# Minibinder variants against a Streblomastix B30.2/SPRY domain

A tryptophan on a short helix marks the binding site on this B30.2/SPRY domain-containing protein from Streblomastix strix, among tyrosines presented by nearby strands and loops. The starting design was a 64-residue minibinder with two helices. All structures were modeled, and every statement about binding is a prediction from those models rather than a measurement.

Target sequence: MKPKLPLNSPIALINQDPSDIEIIDMDGYKKKIIKKLYKWNTISLSQVLEDGIWEMESEFANDKHAAIGIVRDSHNLVVGKAAIESPNDQHTAILYNQSWGSGYVHCKGNNTPGKTGFKGNQKVKQQFDQGKGTLIFFIDGIQQPVYITGIKEKVRFIVSWYYANQSCIIHSLKKLAEPTTSHVANEVAVQW

Starting binder: MSKKVKSKLPTAAFLFKHASDHFEDNYKENGKVTEEVVEEFLERLLKFLKAYLAYLKEKKKEEK

The two are predicted to dock like this:
């Protein structure tokens, strides 16, 4: 018996600062997040990634500094501090966008060069695989060579940004029956 | 080699780059830079300089 199609899981966001973040329902399941103030804010989905294979796809409206990634489930993100800044830095891993960090990957205080960073209007996807302990990134369907490995604890997906008037659409959150990742040329594993 | 040797300099550099880019954006968009943006820029510059000094001190220890 093979399931027909994986359904979109509900996208629920933890909004610690409603004066800074507005969340708008779209198309019955998507969320649009509007940044209102000039301050660091890292937002997580409430879905705990503790088993299986989870995938989130997102898209930012412009090229202002932004990142996507994960946070340790037990960590309460501190609004006003960047994801790469204490006290958040030791509990996060992110892929920087092009304008901020040129596609570097931050993992718990360490930075690793990547290939390229994402830009506005690109579909950016991250796939967490609990069985392999990996977080792998895609930009416009292209798997990125730098990835996180060694994840053996519960995490949540995050979006991190700073600028007012930026927006981010979370297109989907899905639990997959099997991974869609592959080995790619020049891959680099960053230890969680 | 110490497995605890980690450089904080790249993180400080990315945070300073952000503050510098925002300073530039603020000027381009408004013809001036607000006090809040100037303060953030100065704070990040100080943190970057402290991180760089710490890096140099650690490098001196390794050379000995």

Each mutant was compared with the parent, the best design up to that point. Swaps were always in the binder, and the residues they contacted belong to the target.

Mutant 1. T11S changed a first-helix threonine that packed against target Ile84 and hydrogen-bonded to Asn111. The swap was predicted to improve binding, and this mutant became the parent. Ser11 kept the hydrogen bond but lost the packing, suggesting that the hydroxyl mattered more than the methyl group.

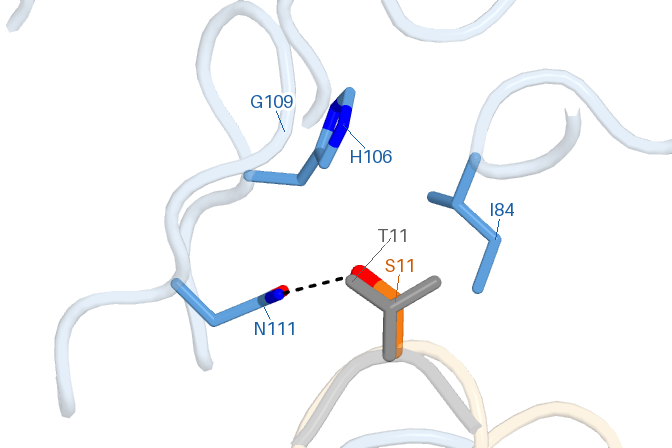
T11S near target Ile84 and Asn111, with the old side chain gray, the new one orange and target residues blue. Throughout, dashed lines are the polar contacts of just the one model drawn; a bond that most other predictions lack is treated as absent in the text.

Mutant 2. In H22R+Y27K+V38S, only His22 had steady contacts: target Tyr38, Tyr162 and Tyr163, with a backbone hydrogen bond to the last. The combination was predicted to be harmless but no better, so the parent stayed. Arg22 lost that bond yet lay against all three rings, as its long side chain allows.

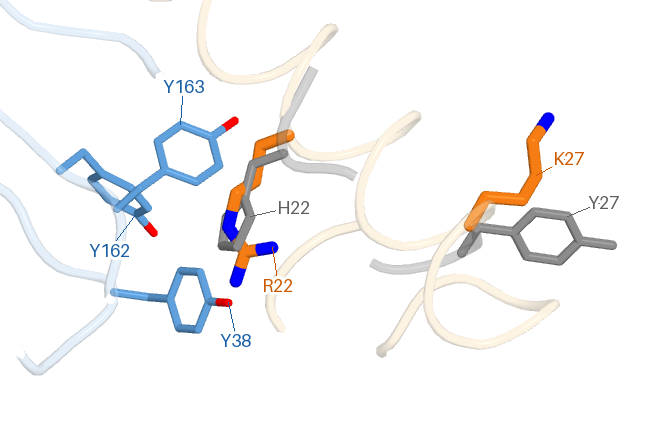
H22R and Y27K with target Tyr38, Tyr162 and Tyr163.

Mutant 3. K3Q+H18A+H22R replaced noncontacting Lys3 and both interface histidines. His18 had touched target Trp40, Tyr162 and Tyr163 and hydrogen-bonded to His65. The calculation saw little difference, and the parent was kept. Ala18 still reached Trp40 and Tyr162, and Arg22 reached Tyr38 and Tyr162, so neither histidine ring seemed essential.

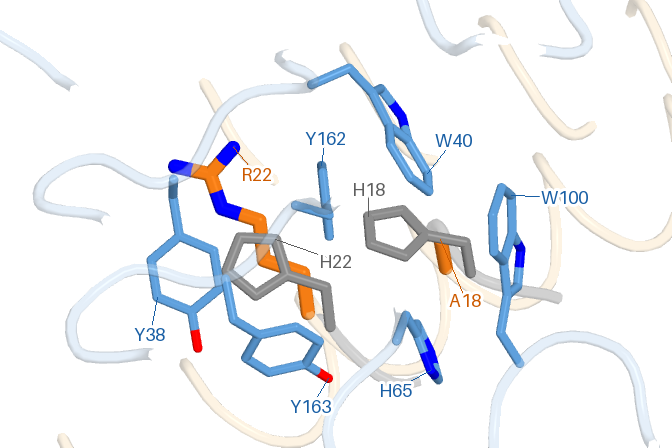
H18A and H22R among target Tyr38, Trp40, His65 and Tyr162.

Mutant 4. K6R+F14Y+E29D altered two marginal residues and Phe14, which packed against target Tyr96, Gly101, Tyr104 and Asn111 and made a backbone hydrogen bond to Trp100. These swaps were expected to hurt and were dropped. Tyr14 lost only the Asn111 contact, while Arg6 and Asp29 made none. The added hydroxyl may have suited this aromatic pocket poorly.

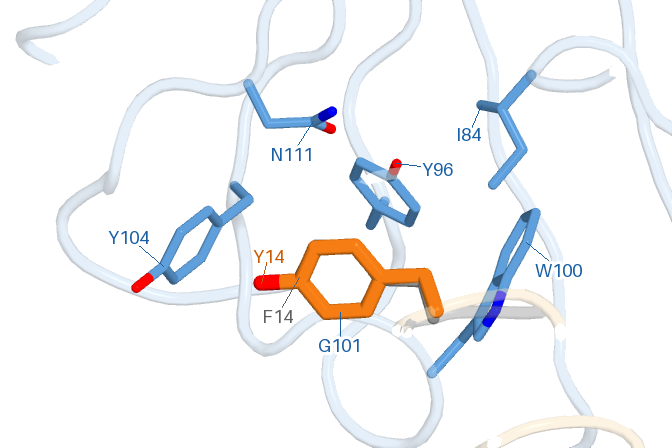
F14Y beside target Tyr96, Trp100, Gly101 and Tyr104.

Mutant 5. K6L+L15I+D21S changed peripheral Lys6, Leu15 on target Ile84, and Asp21, which hydrogen-bonded to His65. The calculation strongly disfavored the mutant. Ile15 still met Ile84, but Ser21 only grazed His65, and binder Asp25 lost its salt bridge to target Lys64. Serine was perhaps too short to stand in for the carboxylate.

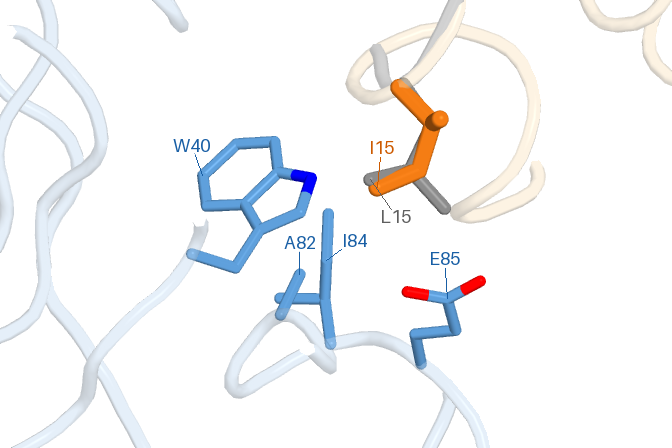
L15I near target Trp40, Ile84 and Glu85.

Mutant 6. S11I+D21M+D25Q replaced the hydrogen-bond partners of target Asn111, His65 and Tyr163, along with the salt bridge to Lys64. It was predicted to impair binding severely. No reliable placement emerged, so the combined loss of polar anchors was only a plausible cause.

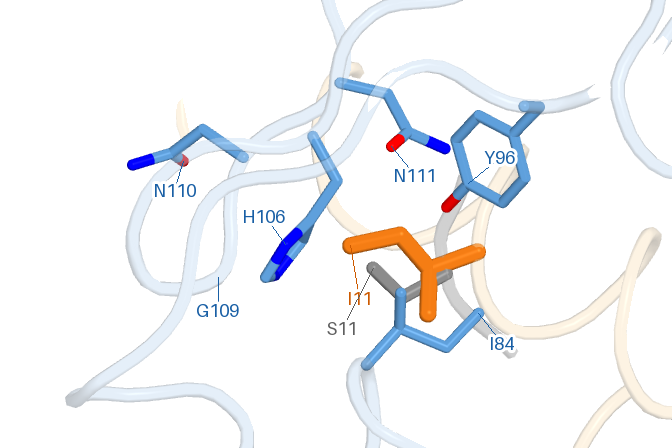
S11I near target Ile84, Tyr96 and Asn111.

Mutant 7. K8E+L15I+D25N changed Lys8, which grazed target Gly109, Leu15 on Ile84, and Asp25, the partner of Lys64 and Tyr163. The set was predicted to destabilize the complex greatly. Ile15 touched Ile84 and Glu85, Glu8 touched nothing, and neutral Asn25 lost both polar links. The missing charge may have contributed, as may isoleucine's branching near the backbone, shared with mutant 5.

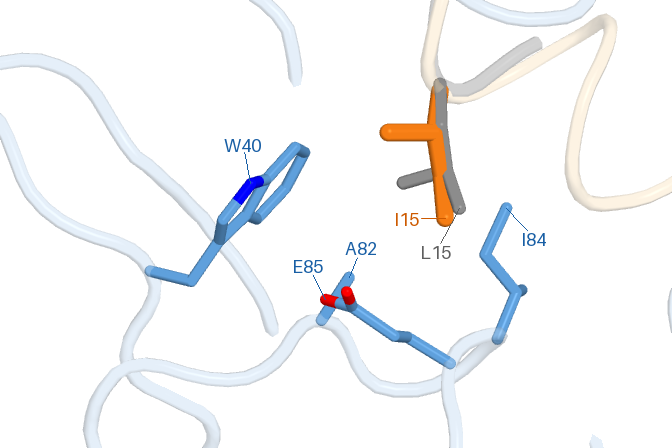
L15I beside target Ala82, Ile84 and Glu85.

Mutant 8. F14W+L15M+H18F altered the central residues facing target Tyr96, Ile84 and Trp40, respectively. Together they were predicted to be very harmful. The model could not place the binder with confidence, possibly because larger rings at positions 14 and 18 crowded the site.

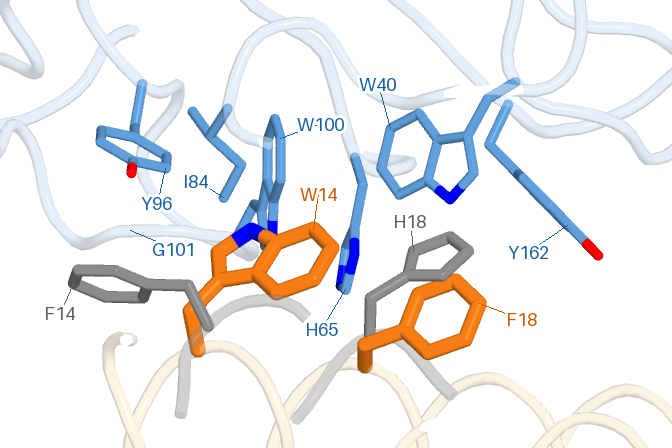
F14W and H18F laid onto the parent's pose, near target Trp40, His65, Tyr96 and Trp100.

Mutant 9. K6Y+K17D+D25M replaced peripheral Lys6, Lys17, which hydrogen-bonded to the backbone of target Ser99, and salt-bridging Asp25. The calculation disfavored it. Tyr6 made no contact, Met25 merely packed against Tyr163, and binder Asp21 lost its bond to His65. Asp17 only brushed Ser99, probably because a carboxylate cannot donate a hydrogen bond as lysine does.

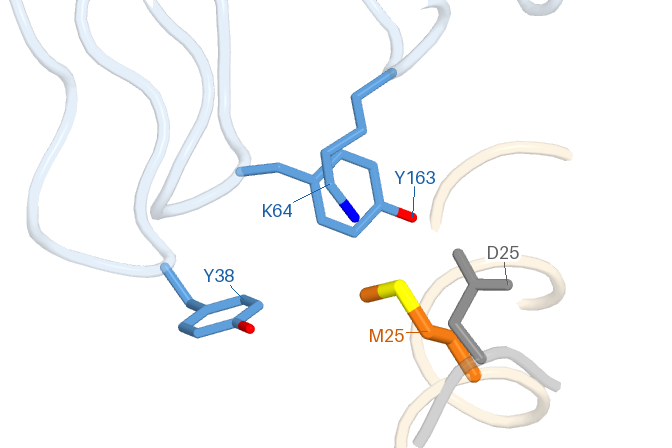
D25M near target Tyr38, Lys64 and Tyr163.

Mutant 10. L15K+K17N+D21E changed the residues contacting target Ile84, Ser99 and His65. This was expected to hurt badly, and it gave no dependable pose. A charge against hydrophobic Ile84, or polar groups with the wrong reach, could have been responsible.

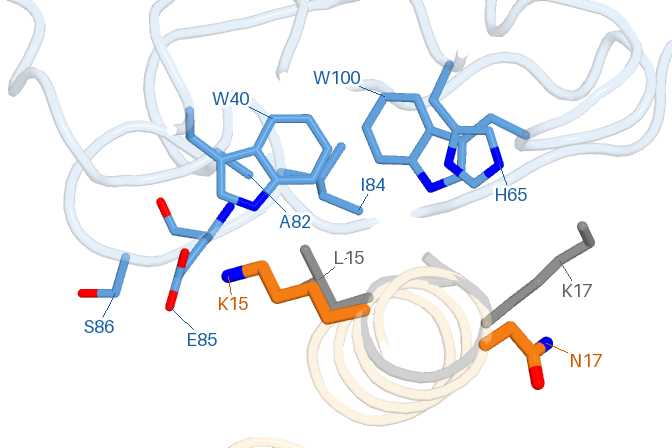
L15K and K17N laid onto the parent's pose, near target His65, Ile84 and Trp100.

Mutant 11. F14I+H18A+K59L replaced the rings facing target Tyr96 and Trp40, plus a noncontacting second-helix lysine. The swaps were predicted to impair binding. Ile14 touched Ile84, Tyr96 and Trp100 but lost Gly101, Tyr104, Asn111 and the backbone hydrogen bond, while Ala18 kept only Trp40. Since mutant 3 had tolerated H18A, losing the flat phenyl ring was the likelier cause.

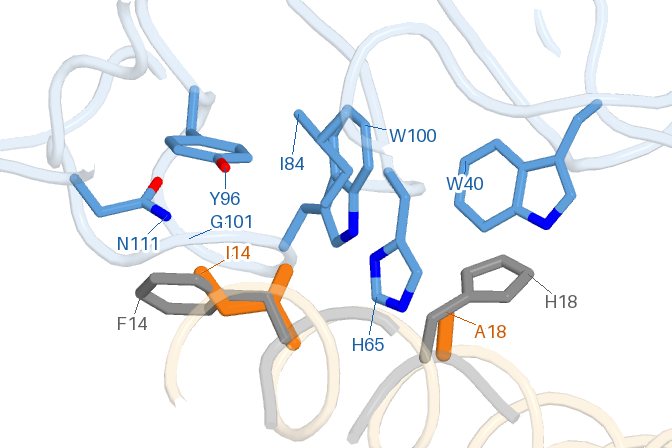
F14I and H18A near target Trp40, Ile84, Tyr96 and Trp100.

Mutant 12. P10I+H18A+H22R combined the histidine swaps of mutant 3 with a change at Pro10, which rested on target Asn111. The calculation favored it, and it became the parent. Ile10 reached Tyr104 as well as Asn111, and binder Ser7 gained hydrogen bonds to Gly109 and Asn111. The comparison with mutant 3 pointed to Ile10, which may have added packing and regularized the helix by restoring a backbone NH.

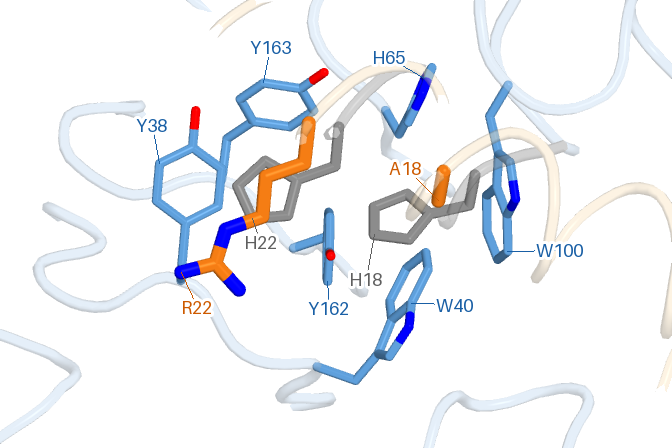
H18A and H22R near target Tyr38, Trp40 and Tyr162.

Mutant 13. A18L+R22M+D25P changed Ala18 on target Trp40 and Tyr162, Arg22 on Tyr38 and Tyr162, and Asp25 on Lys64 and Tyr163. A large destabilization of the complex was predicted. Leu18 added contacts and Met22 kept arginine's, but Pro25 only touched Tyr38, and binder Ser7 and Phe14 lost hydrogen bonds. Proline may have distorted the helix, or leucine wedged it away.

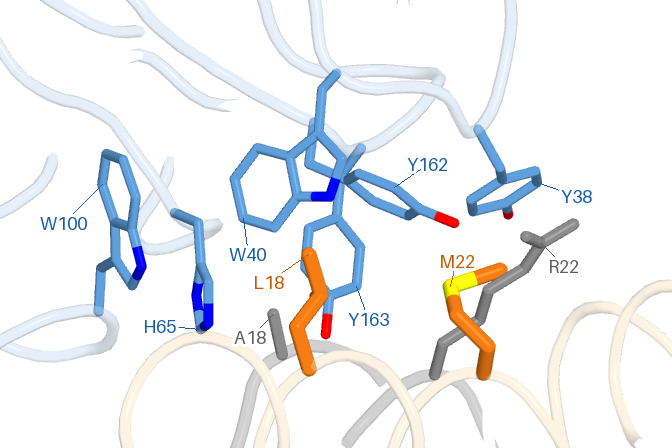
A18L and R22M among target Tyr38, Trp40, His65, Tyr162 and Tyr163.

Mutant 14. R22H+Y27K+K47Q changed Arg22 on target Tyr38 and Tyr162, noncontacting Tyr27, and Lys47, which grazed Glu85. The predicted effect was neutral, leaving the parent in place. His22 covered both tyrosines and hydrogen-bonded to Tyr162, although binder Lys17 lost its bond to Ser99. Histidine and arginine again looked interchangeable.

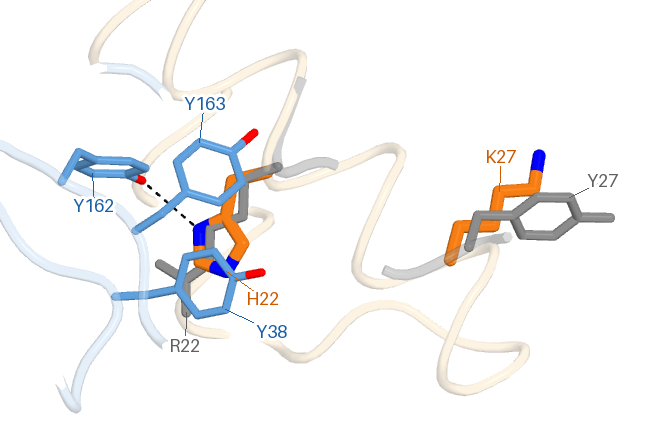
R22H and Y27K with target Tyr38, Tyr162 and Tyr163.

Mutant 15. A18S+R44K+K64Q altered Ala18 on target Trp40 and Tyr162, second-helix Arg44, which paired with Glu85, and the binder's free terminal lysine. The set was predicted to be helpful and became the parent. Ser18 kept the packing and added hydrogen bonds to His65 and Trp100, while Lys44 preserved the salt bridge. Binder Asp21 took over the Tyr163 bond from Asp25. The small hydroxyl offered a likely explanation, though it was not tested alone.

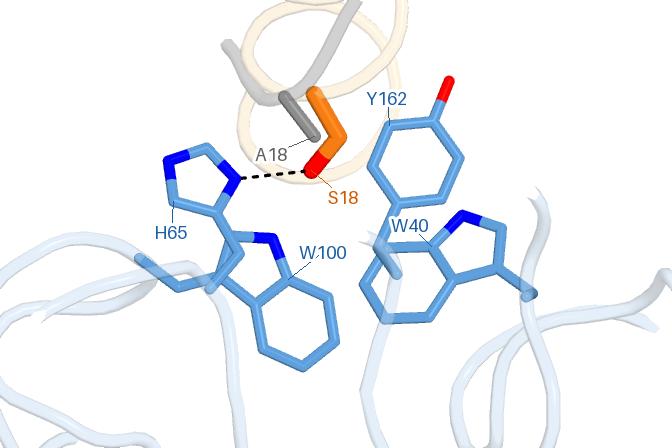
A18S among target Trp40, His65, Trp100 and Tyr162.

Mutant 16. D25W replaced an aspartate that now packed against target Tyr38 and hydrogen-bonded to it. The swap was predicted to be harmless, without gain, and was not kept. Trp25 retained only the packing, suggesting that this parent did not need a charge there.

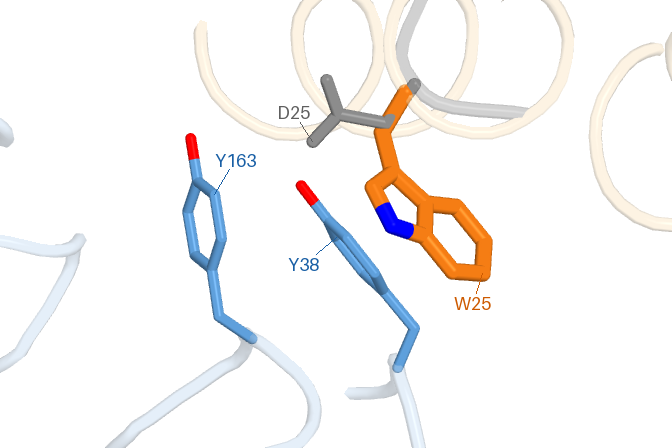
D25W beside target Tyr38 and Tyr163.

The best design was mutant 15, carrying P10I+T11S+H18S+H22R+R44K+K64Q. It had a confidently modeled interface and was predicted to bind far better than the start.

Final binder: MSKKVKSKLISAAFLFKSASDRFEDNYKENGKVTEEVVEEFLEKLLKFLKAYLAYLKEKKKEEQ

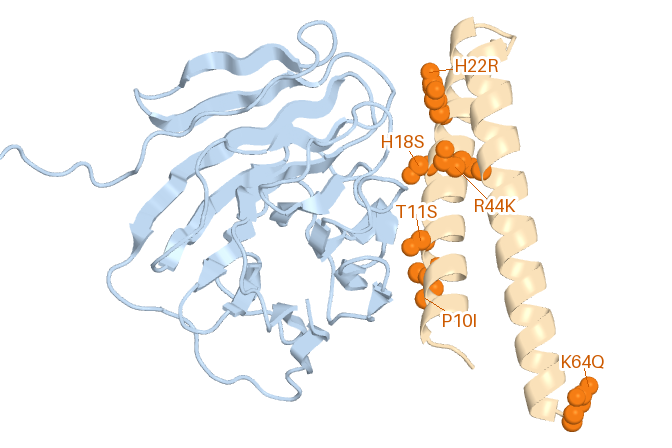
The final complex, with the target pale blue, the binder pale orange and side chains differing from the start as orange spheres.

The predictions favored a binder whose first helix carried most of the interface. Hydrophobic contacts came from Ile10 on target Tyr104, Phe14 among Tyr96, Trp100 and Tyr104, and Leu15 on Ile84. Small hydroxyls suited binder positions 11 and 18, bonding to target Asn111 and to His65 and Trp100, respectively. Binder Lys17 reached the Ser99 backbone, and Asp21 held His65 and Tyr163. Arginine or histidine at position 22 covered target Tyr38 and Tyr162, and a positive residue at 44 paired with Glu85.

Every mutant that replaced binder Phe14, Leu15, Lys17 or Asp21 was disfavored, as were those with larger hydrophobic residues at 11 or 18, although all carried other swaps too. Position 25 accepted tryptophan once its salt bridge was gone, but earlier replacements, including proline, appeared only in disfavored mutants.